Fitting an antibody to a lysine-rich surface

A lysine, the first of three in a row, lies among the antibody's loops at this site on the archaeal signal recognition particle 19 kDa protein. All structures and binding outcomes here are computed estimates, and none has been measured.

Target sequence: MTVDPEDAIVLWPSYFDLRVARAAGRKVAKKKAVEGPTAHMVFEAVKSLGLDCILELEKAYPRFWHKHEGRVLVEPKLKKTVLVDKVAAKLKTMPREKA

Starting antibody Fv: VH: QVQLPESGPRLVKPSETLSLTCSVSGESIISGVSLYTWIRQHPGKGLEWIGNINKFGVTDYSPSLKTRLTISIDTSKNQFYLRLNSATAADTAVYYCAREVELPDEGSLQGFYIYVWGQGTTVTVSS VL: DIVMTQSPLSLPVTPGEPASISCRSSQSLVDSDGYSYLDWYLQKPGQSPQLLIYLASERASGVPDRFSGSGSGTYFTLKISRVEAEDVGVYYCMQDGTDVYTFGQGTKVEIK

Predicted starting complex, target first:
Amino acid sequence: MTVDPEDAIVLWPSYFDLRVARAAGRKVAKKKAVEGPTAHMVFEAVKSLGLDCILELEKAYPRFWHKHEGRVLVEPKLKKTVLVDKVAAKLKTMPREKA
Amino acid sequence: QVQLPESGPRLVKPSETLSLTCSVSGESIISGVSLYTWIRQHPGKGLEWIGNINKFGVTDYSPSLKTRLTISIDTSKNQFYLRLNSATAADTAVYYCAREVELPDEGSLQGFYIYVWGQGTTVTVSS
Amino acid sequence: DIVMTQSPLSLPVTPGEPASISCRSSQSLVDSDGYSYLDWYLQKPGQSPQLLIYLASERASGVPDRFSGSGSGTYFTLKISRVEAEDVGVYYCMQDGTDVYTFGQGTKVEIK
């Protein structure tokens, strides 16, 4: 494990989710967001950027009303805003989840 | 082809609510990934973006209109709506509904861009 | 609010000659992904607007290659290499790098 949780950048799936309003925690513009990304998809996107990361499946976003969506802890090589945008771009290229 | 006819009262009295409907034909709102958008154009002036909504009901509004503005969507009727409370003469304009689409050119995802436009409907706010 | 300012506001042209329209933003439109989120629209007389250019320089499908966009940051240019009669109308730039979009005031292009 090369990522120190105290120094890591935290990425929540809600950051990238078209179903989530900006005020509720979305971090990218709707035009860059995807429908219903999972923590596992975020983890795979971060790995595809060549960054060390940890997938934590049982964590909940701190806001009221949100589920246990999991999160990804990412090594702090990039500024958070840059990382968020690169992950969003990768997520758009990944297969969309479907029931 | 996708068409976006706008409908609603063409005359609105001051202080009343301006209400418009956009009917989406040629595709289903729930089956795609689009943003549904309102834009207006004042007489002799340029375009003004009002706001948009997605199929999940997530909206964004122009800051200048936000306090009076509601955009809503009904996926079962394949329609989305504009409500602008407390209308004034400054709200007289041609109102367009539009659809923002993902531009899939070369597979590089750049987001949603306003690509499909309705015909526009004139709304006059007058006594 | 990001303010978009176009110049000139009126542009009389002669068919066959080049034309150029500028657009300035009050803030940088370059996102952390390196792209400038500036689009160009044309509204021909009696018609709804149509998308010409997105991401400062990418032509929308079906747009002739005589239209080109350039620029980054706060200053952008739309060029028409050789104006045709069908190119008359009002050109708008628009920023859409956030969830809130802003149009420029428009540039009316008409034949001399």
């Amino acid at each position: 494990m090369t990522v120190d949780p105290e120094d890591a950048i935290v990425l929540w799936p809600s950051y990238f989710d078209l179903r989530v309003a900006r005020a509720a925690g979305r971090k990218v513009a709707k035009k860059k967001a995807v429908e219903g990304p999972t923590a596992h998809m975020v983890f795979e996107a971060v790995k595809s950027l060549g960054l060390d990361c940890i997938l934590e499946l049982e964590k909940a976003y701190p806001r009221f009303w949100h589920k246990h969506e999991g999160r990804v802890l990412v090594e702090p090589k990039l500024k958070k805003t840059v990382l968020v945008d690169k992950v969003a771009a990768k997520l758009k290229t990944m297969p969309r989840e479907k029931a | 082809q996708v068409q976006l006819p706008e409908s609603g009262p063409r005359l609105v009295k001051p202080s009343e609510t301006l209400s418009l409907t956009c009917s989406v034909s040629g595709e289903s709102i729930i089956s795609g990934v689009s943003l549904y958008t309102w834009i207006r154009q004042h007489p002799g002036k340029g375009l003004e973006w009002i706001g948009n909504i997605n199929k999940f009901g997530v909206t964004d509004y122009s800051p200048s209109l936000k306090t009076r503005l509601t955009i809503s969507i009904d996926t079962s009727k394949n329609q989305f709506y504009l409500r602008l409370n407390s209308a004034t003469a400054a709200d007289t304009a041609v109102y367009y509904c539009a659809r923002e689409v993902e531009l899939p050119d070369e597979g590089s995802l750049q987001g949603f861009y306003i690509y499909v436009w309705g015909q526009g409907t004139t709304v006059t706010v007058s006594s | 609010d990001i303010v978009m300012t176009q110049s000139p506001l009126s542009l009389p042209v002669t068919p066959g000659e080049p034309a150029s329209i500028s657009c300035r933003s009050s803030q940088s439109l370059v996102d952390s992904d390196g792209y400038s989120y500036l689009d160009w629209y044309l509204q021909k007389p009696g018609q709804s607007p149509q998308l010409l250019i997105y991401l400062a320089s990418e032509r929308a499908s079906g747009v002739p290659d005589r239209f080109s966009g350039s620029g980054s940051g706060t200053y952008f240019t739309l060029k028409i290499s050789r104006v045709e009669a069908e190119d008359v109308g009002v050109y708008y730039c628009m920023q859409d790098g956030t969830d809130v979009y802003t149009f420029g005031q428009g540039t009316k292009v008409e034949i001399k």

H: and L: mark the heavy and light chains, and residues without a prefix are the target's. Numbering runs sequentially along each chain and follows no antibody scheme. Each mutant is made from and compared with the reference, the best design so far.

The first mutant changes L:threonine 98 to asparagine, at a CDR-L3 position that grazes Ala29. Might it be expected to bind more poorly? No; binding should be similar, and the reference stays. Asparagine also only grazes Ala29, suggesting that either small polar side chain fits here.

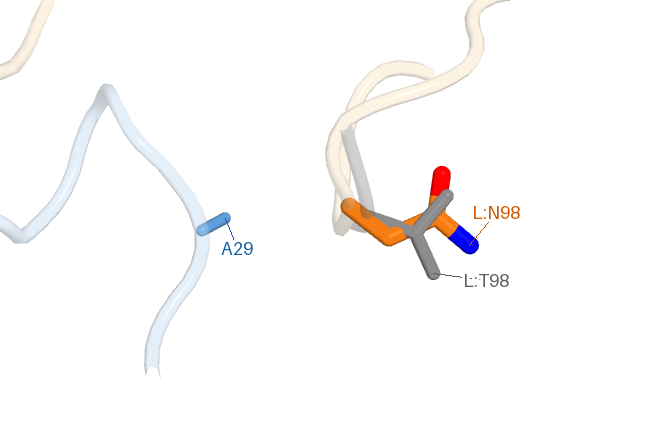
L:threonine 98 to asparagine beside Ala29, with the old side chain gray, the new one orange and the target blue. Dashes in these pictures mark polar contacts in a single prediction; the text counts only contacts that most of the models share.

In CDR-H2, H:Asn54 hydrogen-bonds to the backbone of Leu18. Does predicted binding survive H:asparagine 54 to threonine intact? Yes, and it improves, making this mutant the reference. Threonine gives up the hydrogen bond and rests against Leu18 and Lys30, while H:Phe56 loses touch with Leu18. The new methyl group probably suits the leucine and the hydrocarbon stem of the lysine.

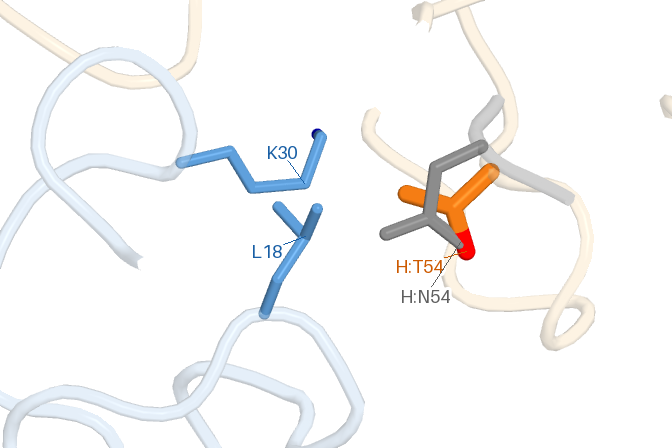
H:asparagine 54 to threonine, with Leu18 and Lys30.

The next mutant combines H:aspartate 60 to phenylalanine, L:aspartate 31 to serine, L:aspartate 33 to asparagine and L:aspartate 99 to tyrosine. The first acid forms a salt bridge with Lys30, the middle two with Lys32, and the last with Arg26. Is predicted affinity enhanced over the reference? No, it is greatly diminished, and the mutant is dropped. No reliable bound arrangement emerges. Removing four negative charges from opposite a basic surface is the likely cause, though their shares cannot be separated.

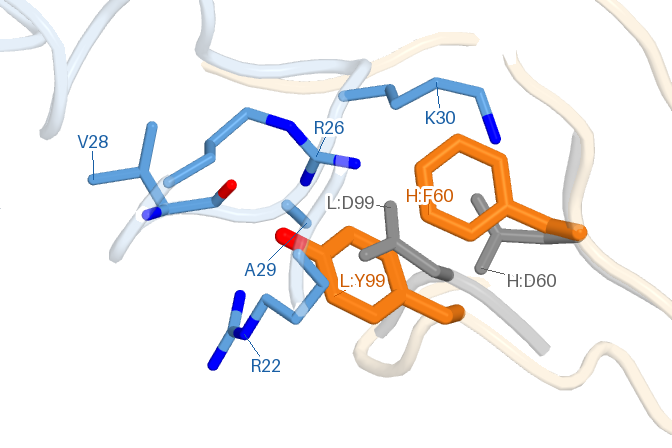
L:aspartate 99 to tyrosine and H:aspartate 60 to phenylalanine, overlaid on the earlier pose with Arg22, Arg26 and Lys30.

H:Leu35 lies against Lys30, L:Asp33 pairs with Lys32, L:Tyr37 touches Lys31 and Lys32, and L:Asp96 pairs with Lys31. Would H:leucine 35 to serine, L:aspartate 33 to glutamate, L:tyrosine 37 to lysine and L:aspartate 96 to glutamate together mature affinity? No, they sharply erode predicted affinity, and the reference stands. The new contacts are too uncertain to read. A lysine facing lysines may be repelled, and serine offers less packing surface than leucine.

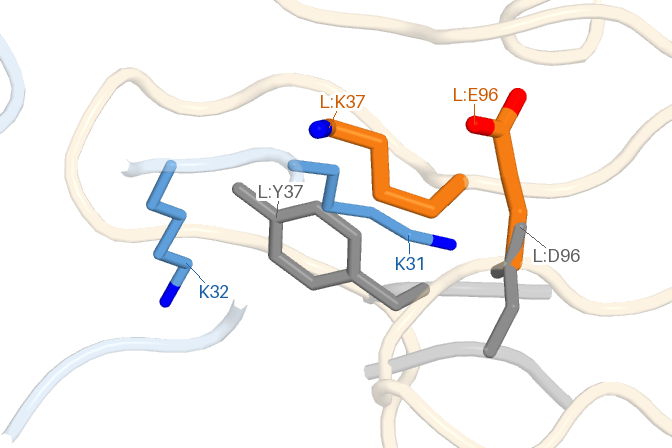
L:aspartate 96 to glutamate and L:tyrosine 37 to lysine, with Lys31 and Lys32.

Now take H:leucine 35 to methionine, H:lysine 55 to threonine and H:aspartate 60 to glutamate. The leucine and aspartate both meet Lys30, while the lysine pairs with Glu35. True or false: these substitutions change binding very little. False; predicted binding deteriorates greatly, and none is kept. Methionine still lies against Lys30, but threonine has no stable partner and glutamate only brushes Lys30. The two lost salt bridges probably matter, and keeping a charge evidently need not keep its pairing.

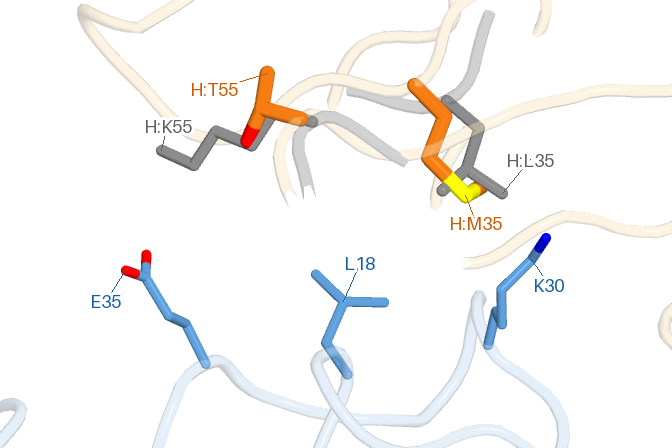
H:leucine 35 to methionine and H:lysine 55 to threonine, with Leu18, Lys30 and Glu35.

H:Val101, in CDR-H3, has no lasting contact with the target. Might the H:valine 101 to aspartate mutant bind more poorly? Yes, poorer binding is expected, so valine stays. Aspartate finds no partner either, and the contacts do not explain the result. A charge here might disturb the shape of the loop.

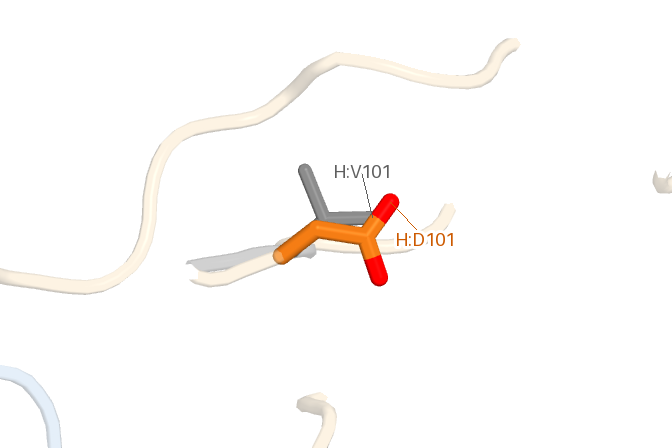
H:valine 101 to aspartate, with no target residue near enough to draw.

Another mutant joins H:glycine 32 to arginine, H:lysine 55 to arginine and L:aspartate 33 to asparagine. The glycine has no stable target contact, the lysine pairs with Glu35, and the aspartate pairs with Lys32. Does binding come through intact? Yes, it is predicted to improve, and all three enter the reference. H:Arg32 remains unengaged, and H:Arg55 keeps the Glu35 bridge. L:Asn33 trades its salt bridge for a hydrogen bond to the Asp85 backbone and contact with Lys86. L:Ser32 gains a hydrogen bond to Asp85, and L:Asp99 a bridge to Arg22. Less negative charge near Asp85 may help CDR-L1 settle, but no substitution is tested alone.

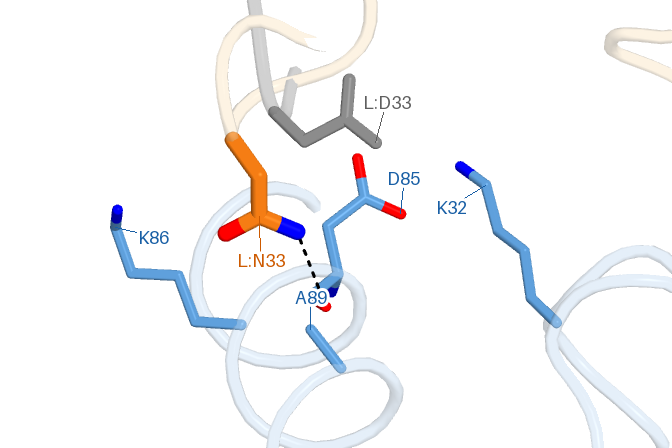
L:aspartate 33 to asparagine, with Lys32, Asp85, Lys86 and Ala89.

Consider H:valine 33 to proline, H:threonine 54 to aspartate, H:phenylalanine 112 to leucine and L:asparagine 33 to aspartate. The valine grazes Leu18 and Glu35, the threonine meets Leu18 and Lys30, the phenylalanine Leu18 and Lys31, and the asparagine Asp85 and Lys86. Does this mutant show enhanced affinity? No, its computed affinity is far lower, and it is set aside. It cannot be placed on the target with confidence. Poorer packing around Leu18 and the return of an acid near Asp85 are plausible causes.

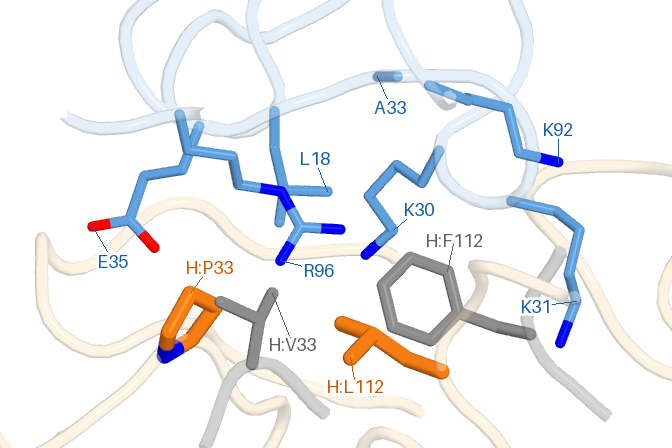
H:phenylalanine 112 to leucine and H:valine 33 to proline, with target residues including Leu18, Lys31 and Glu35.

Next come H:leucine 35 to aspartate, H:serine 108 to tyrosine, L:tyrosine 37 to serine and L:glycine 97 to glutamine. The leucine and tyrosine line the run from Lys30 to Lys32, while the serine skims Thr93 and the glycine Ala29. Would this count as affinity maturation? No, modelled affinity erodes severely, and the reference is unchanged. No dependable pose is found. Lost packing along the lysines may outweigh any attraction from the added acid.

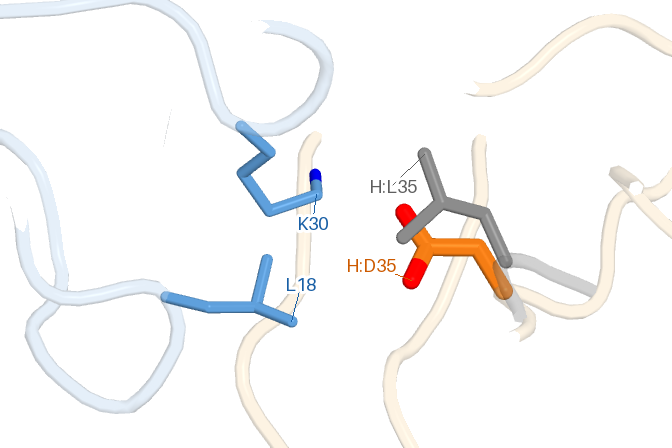
H:leucine 35 to aspartate, with Leu18 and Lys30.

A heavy-chain mutant carries H:valine 33 to proline, H:phenylalanine 56 to serine, H:serine 108 to glycine and H:glycine 111 to threonine. H:Phe56 rests on Arg19 and Glu35. The others make only glancing contact, H:Val33 with Leu18 and Glu35, H:Ser108 with Thr93, and H:Gly111 with Lys31 and Lys92. True or false: binding hardly changes. False; predicted binding improves, and this becomes the reference.

Proline now sits against Glu35, serine keeps the Arg19 contact, glycine skims Lys92 and Thr93, and threonine lies against Lys31 and Lys92. Nearby, H:Leu109 reaches Thr93, and the H:Gln110 backbone hydrogen-bonds to Lys92. A closer fit of CDR-H3 may explain the gain, although the credit belongs to the whole set.

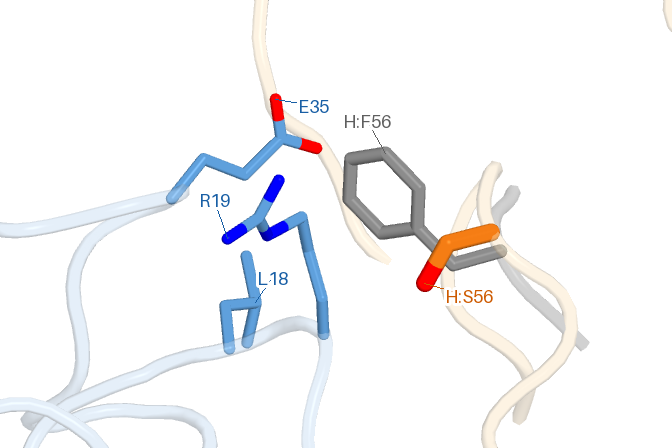
H:phenylalanine 56 to serine, with Leu18, Arg19 and Glu35.

The following mutant has H:glycine 108 to serine, H:glutamine 110 to tryptophan, H:phenylalanine 112 to tryptophan and L:glycine 97 to tryptophan. Both glycines touch the target lightly, the glutamine bonds to Lys92, and the phenylalanine meets Leu18 and Lys31. Should poorer binding be expected? Yes, poorer binding is predicted, and the reference holds. H:Trp112 adds contact with Ala33, but H:Trp110 loses the hydrogen bonds to Lys92, and H:Thr111 no longer rests on that lysine. H:Ser108 and L:Trp97 make little contact. The added bulk may unseat CDR-H3.

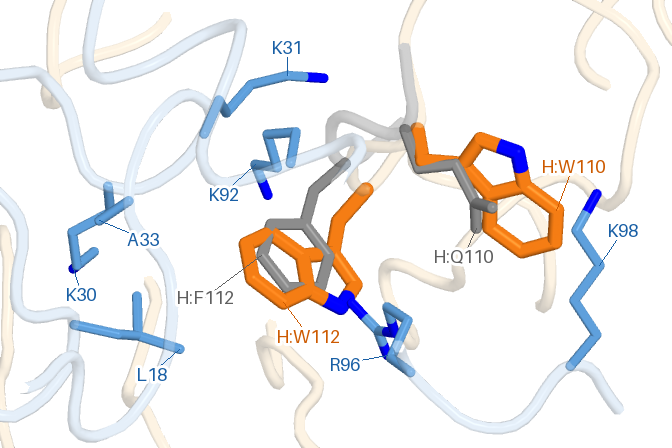
H:phenylalanine 112 to tryptophan and H:glutamine 110 to tryptophan, with target residues including Leu18, Lys31, Ala33 and Lys92.

L:Gly97 just reaches Ala29 and Lys31. Does binding survive L:glycine 97 to arginine? Yes, predicted binding is about the same, so the reference keeps glycine. Arginine lies near the like charge of Lys32, and CDR-H3 loses some contacts with Lys92 while gaining another. The flexible side chain may keep repulsion tolerable.

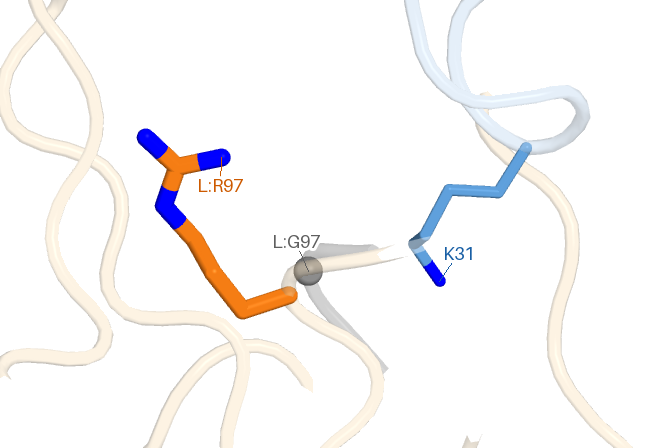
L:glycine 97 to arginine, with Lys31.

L:Asp99 pairs with Arg26, touches Ala29 and hydrogen-bonds to the Lys30 backbone. Does L:aspartate 99 to tyrosine enhance affinity over the reference? No, predicted affinity is diminished, and aspartate stays. The ring lies against Arg22, Val28 and Ala29, but that packing apparently cannot repay the lost salt bridge and hydrogen bond.

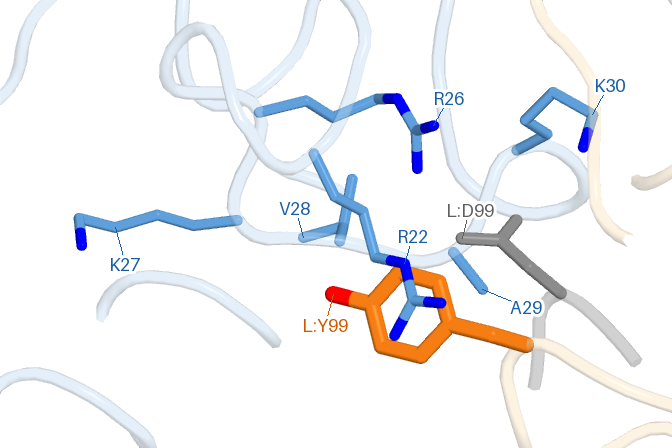
L:aspartate 99 to tyrosine, with target residues including Arg22, Arg26, Val28 and Ala29.

H:Pro33 meets Glu35, L:Tyr37 lines Lys31 and Lys32, L:Asp96 pairs with Lys31, and L:Gly97 grazes Ala29 and Lys31. Would H:proline 33 to leucine, L:tyrosine 37 to phenylalanine, L:aspartate 96 to tyrosine and L:glycine 97 to valine be an affinity-maturing set? No, they erode computed affinity and are discarded. Leucine adds contact with Leu18 and valine skims Ala29, but Lys31 loses its salt bridge and its contact with L:37. The H:Gln110 bonds to Lys92 also vanish. A looser hold on these two lysines is a likely cause.

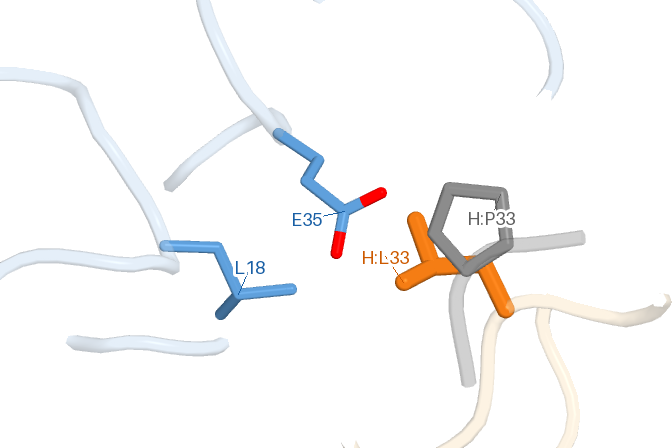
H:proline 33 to leucine, with Leu18 and Glu35.

Take H:aspartate 60 to leucine, H:glycine 108 to serine, H:tyrosine 113 to histidine and L:tyrosine 37 to asparagine. The aspartate pairs with Lys30, the glycine skims Lys92 and Thr93, and both tyrosines lie against Lys31. True or false: binding differs little from the reference. False; predicted binding deteriorates steeply, and the mutant is dropped. Leucine touches Lys30 without balancing its charge, serine grazes Thr93, histidine scarcely reaches Lys31, and asparagine hydrogen-bonds to Lys31. H:Leu35 also loses Lys30. The missing salt bridge and aromatic packing probably both contribute.

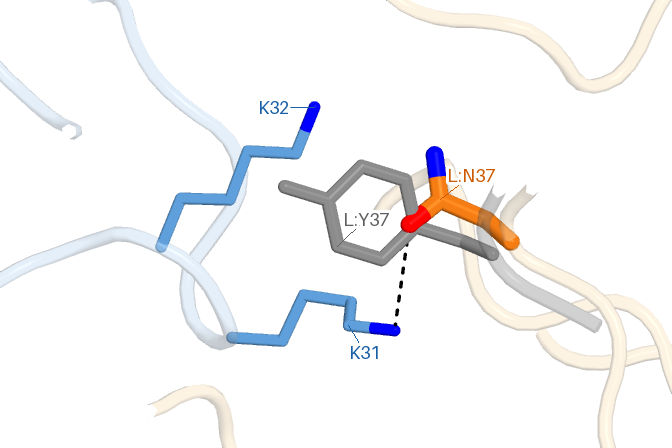
L:tyrosine 37 to asparagine, with Lys31 and Lys32.

The best design carries H:Arg32, H:Pro33, H:Thr54, H:Arg55, H:Ser56, H:Gly108, H:Thr111 and L:Asn33. It is predicted to bind far better than the starting antibody, through a confidently modelled interface.

Final sequence: VH: QVQLPESGPRLVKPSETLSLTCSVSGESIISRPSLYTWIRQHPGKGLEWIGNITRSGVTDYSPSLKTRLTISIDTSKNQFYLRLNSATAADTAVYYCAREVELPDEGGLQTFYIYVWGQGTTVTVSS VL: DIVMTQSPLSLPVTPGEPASISCRSSQSLVDSNGYSYLDWYLQKPGQSPQLLIYLASERASGVPDRFSGSGSGTYFTLKISRVEAEDVGVYYCMQDGTDVYTFGQGTKVEIK

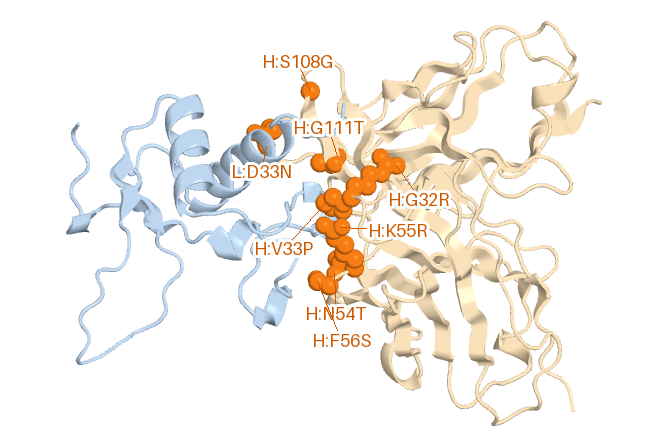
The final complex, with the target pale blue, the antibody pale orange and side chains that differ from the start as orange spheres.

The predictions favor a binder that gives the target's lysines both an acid for the charged tip and a nonpolar surface for the stem. Lys30 takes H:Asp60, with H:Leu35 and the small, branched H:Thr54 alongside. Lys31 takes L:Asp96 and the rings of H:Phe112, H:Tyr113 and L:Tyr37. Further acids pair L:Asp31 with Lys32, L:Asp99 with Arg26, and H:Glu102 with Lys92 and Arg96. Among these, only H:Thr54 and L:Asp99 are supported by single substitutions.

Around that core, the favored design puts a positive side chain at H:55 facing Glu35, a neutral polar one at L:33 beside Asp85, and the CDR-H3 backbone within bonding reach of Lys92. L:97 and L:98 each tolerate the one substitution tried alone. The predictions argue against an acid at H:101 and, less directly, against removing or lengthening the acids at Lys30 and Lys31, shrinking the side chains that line them, or crowding CDR-H3 with large rings.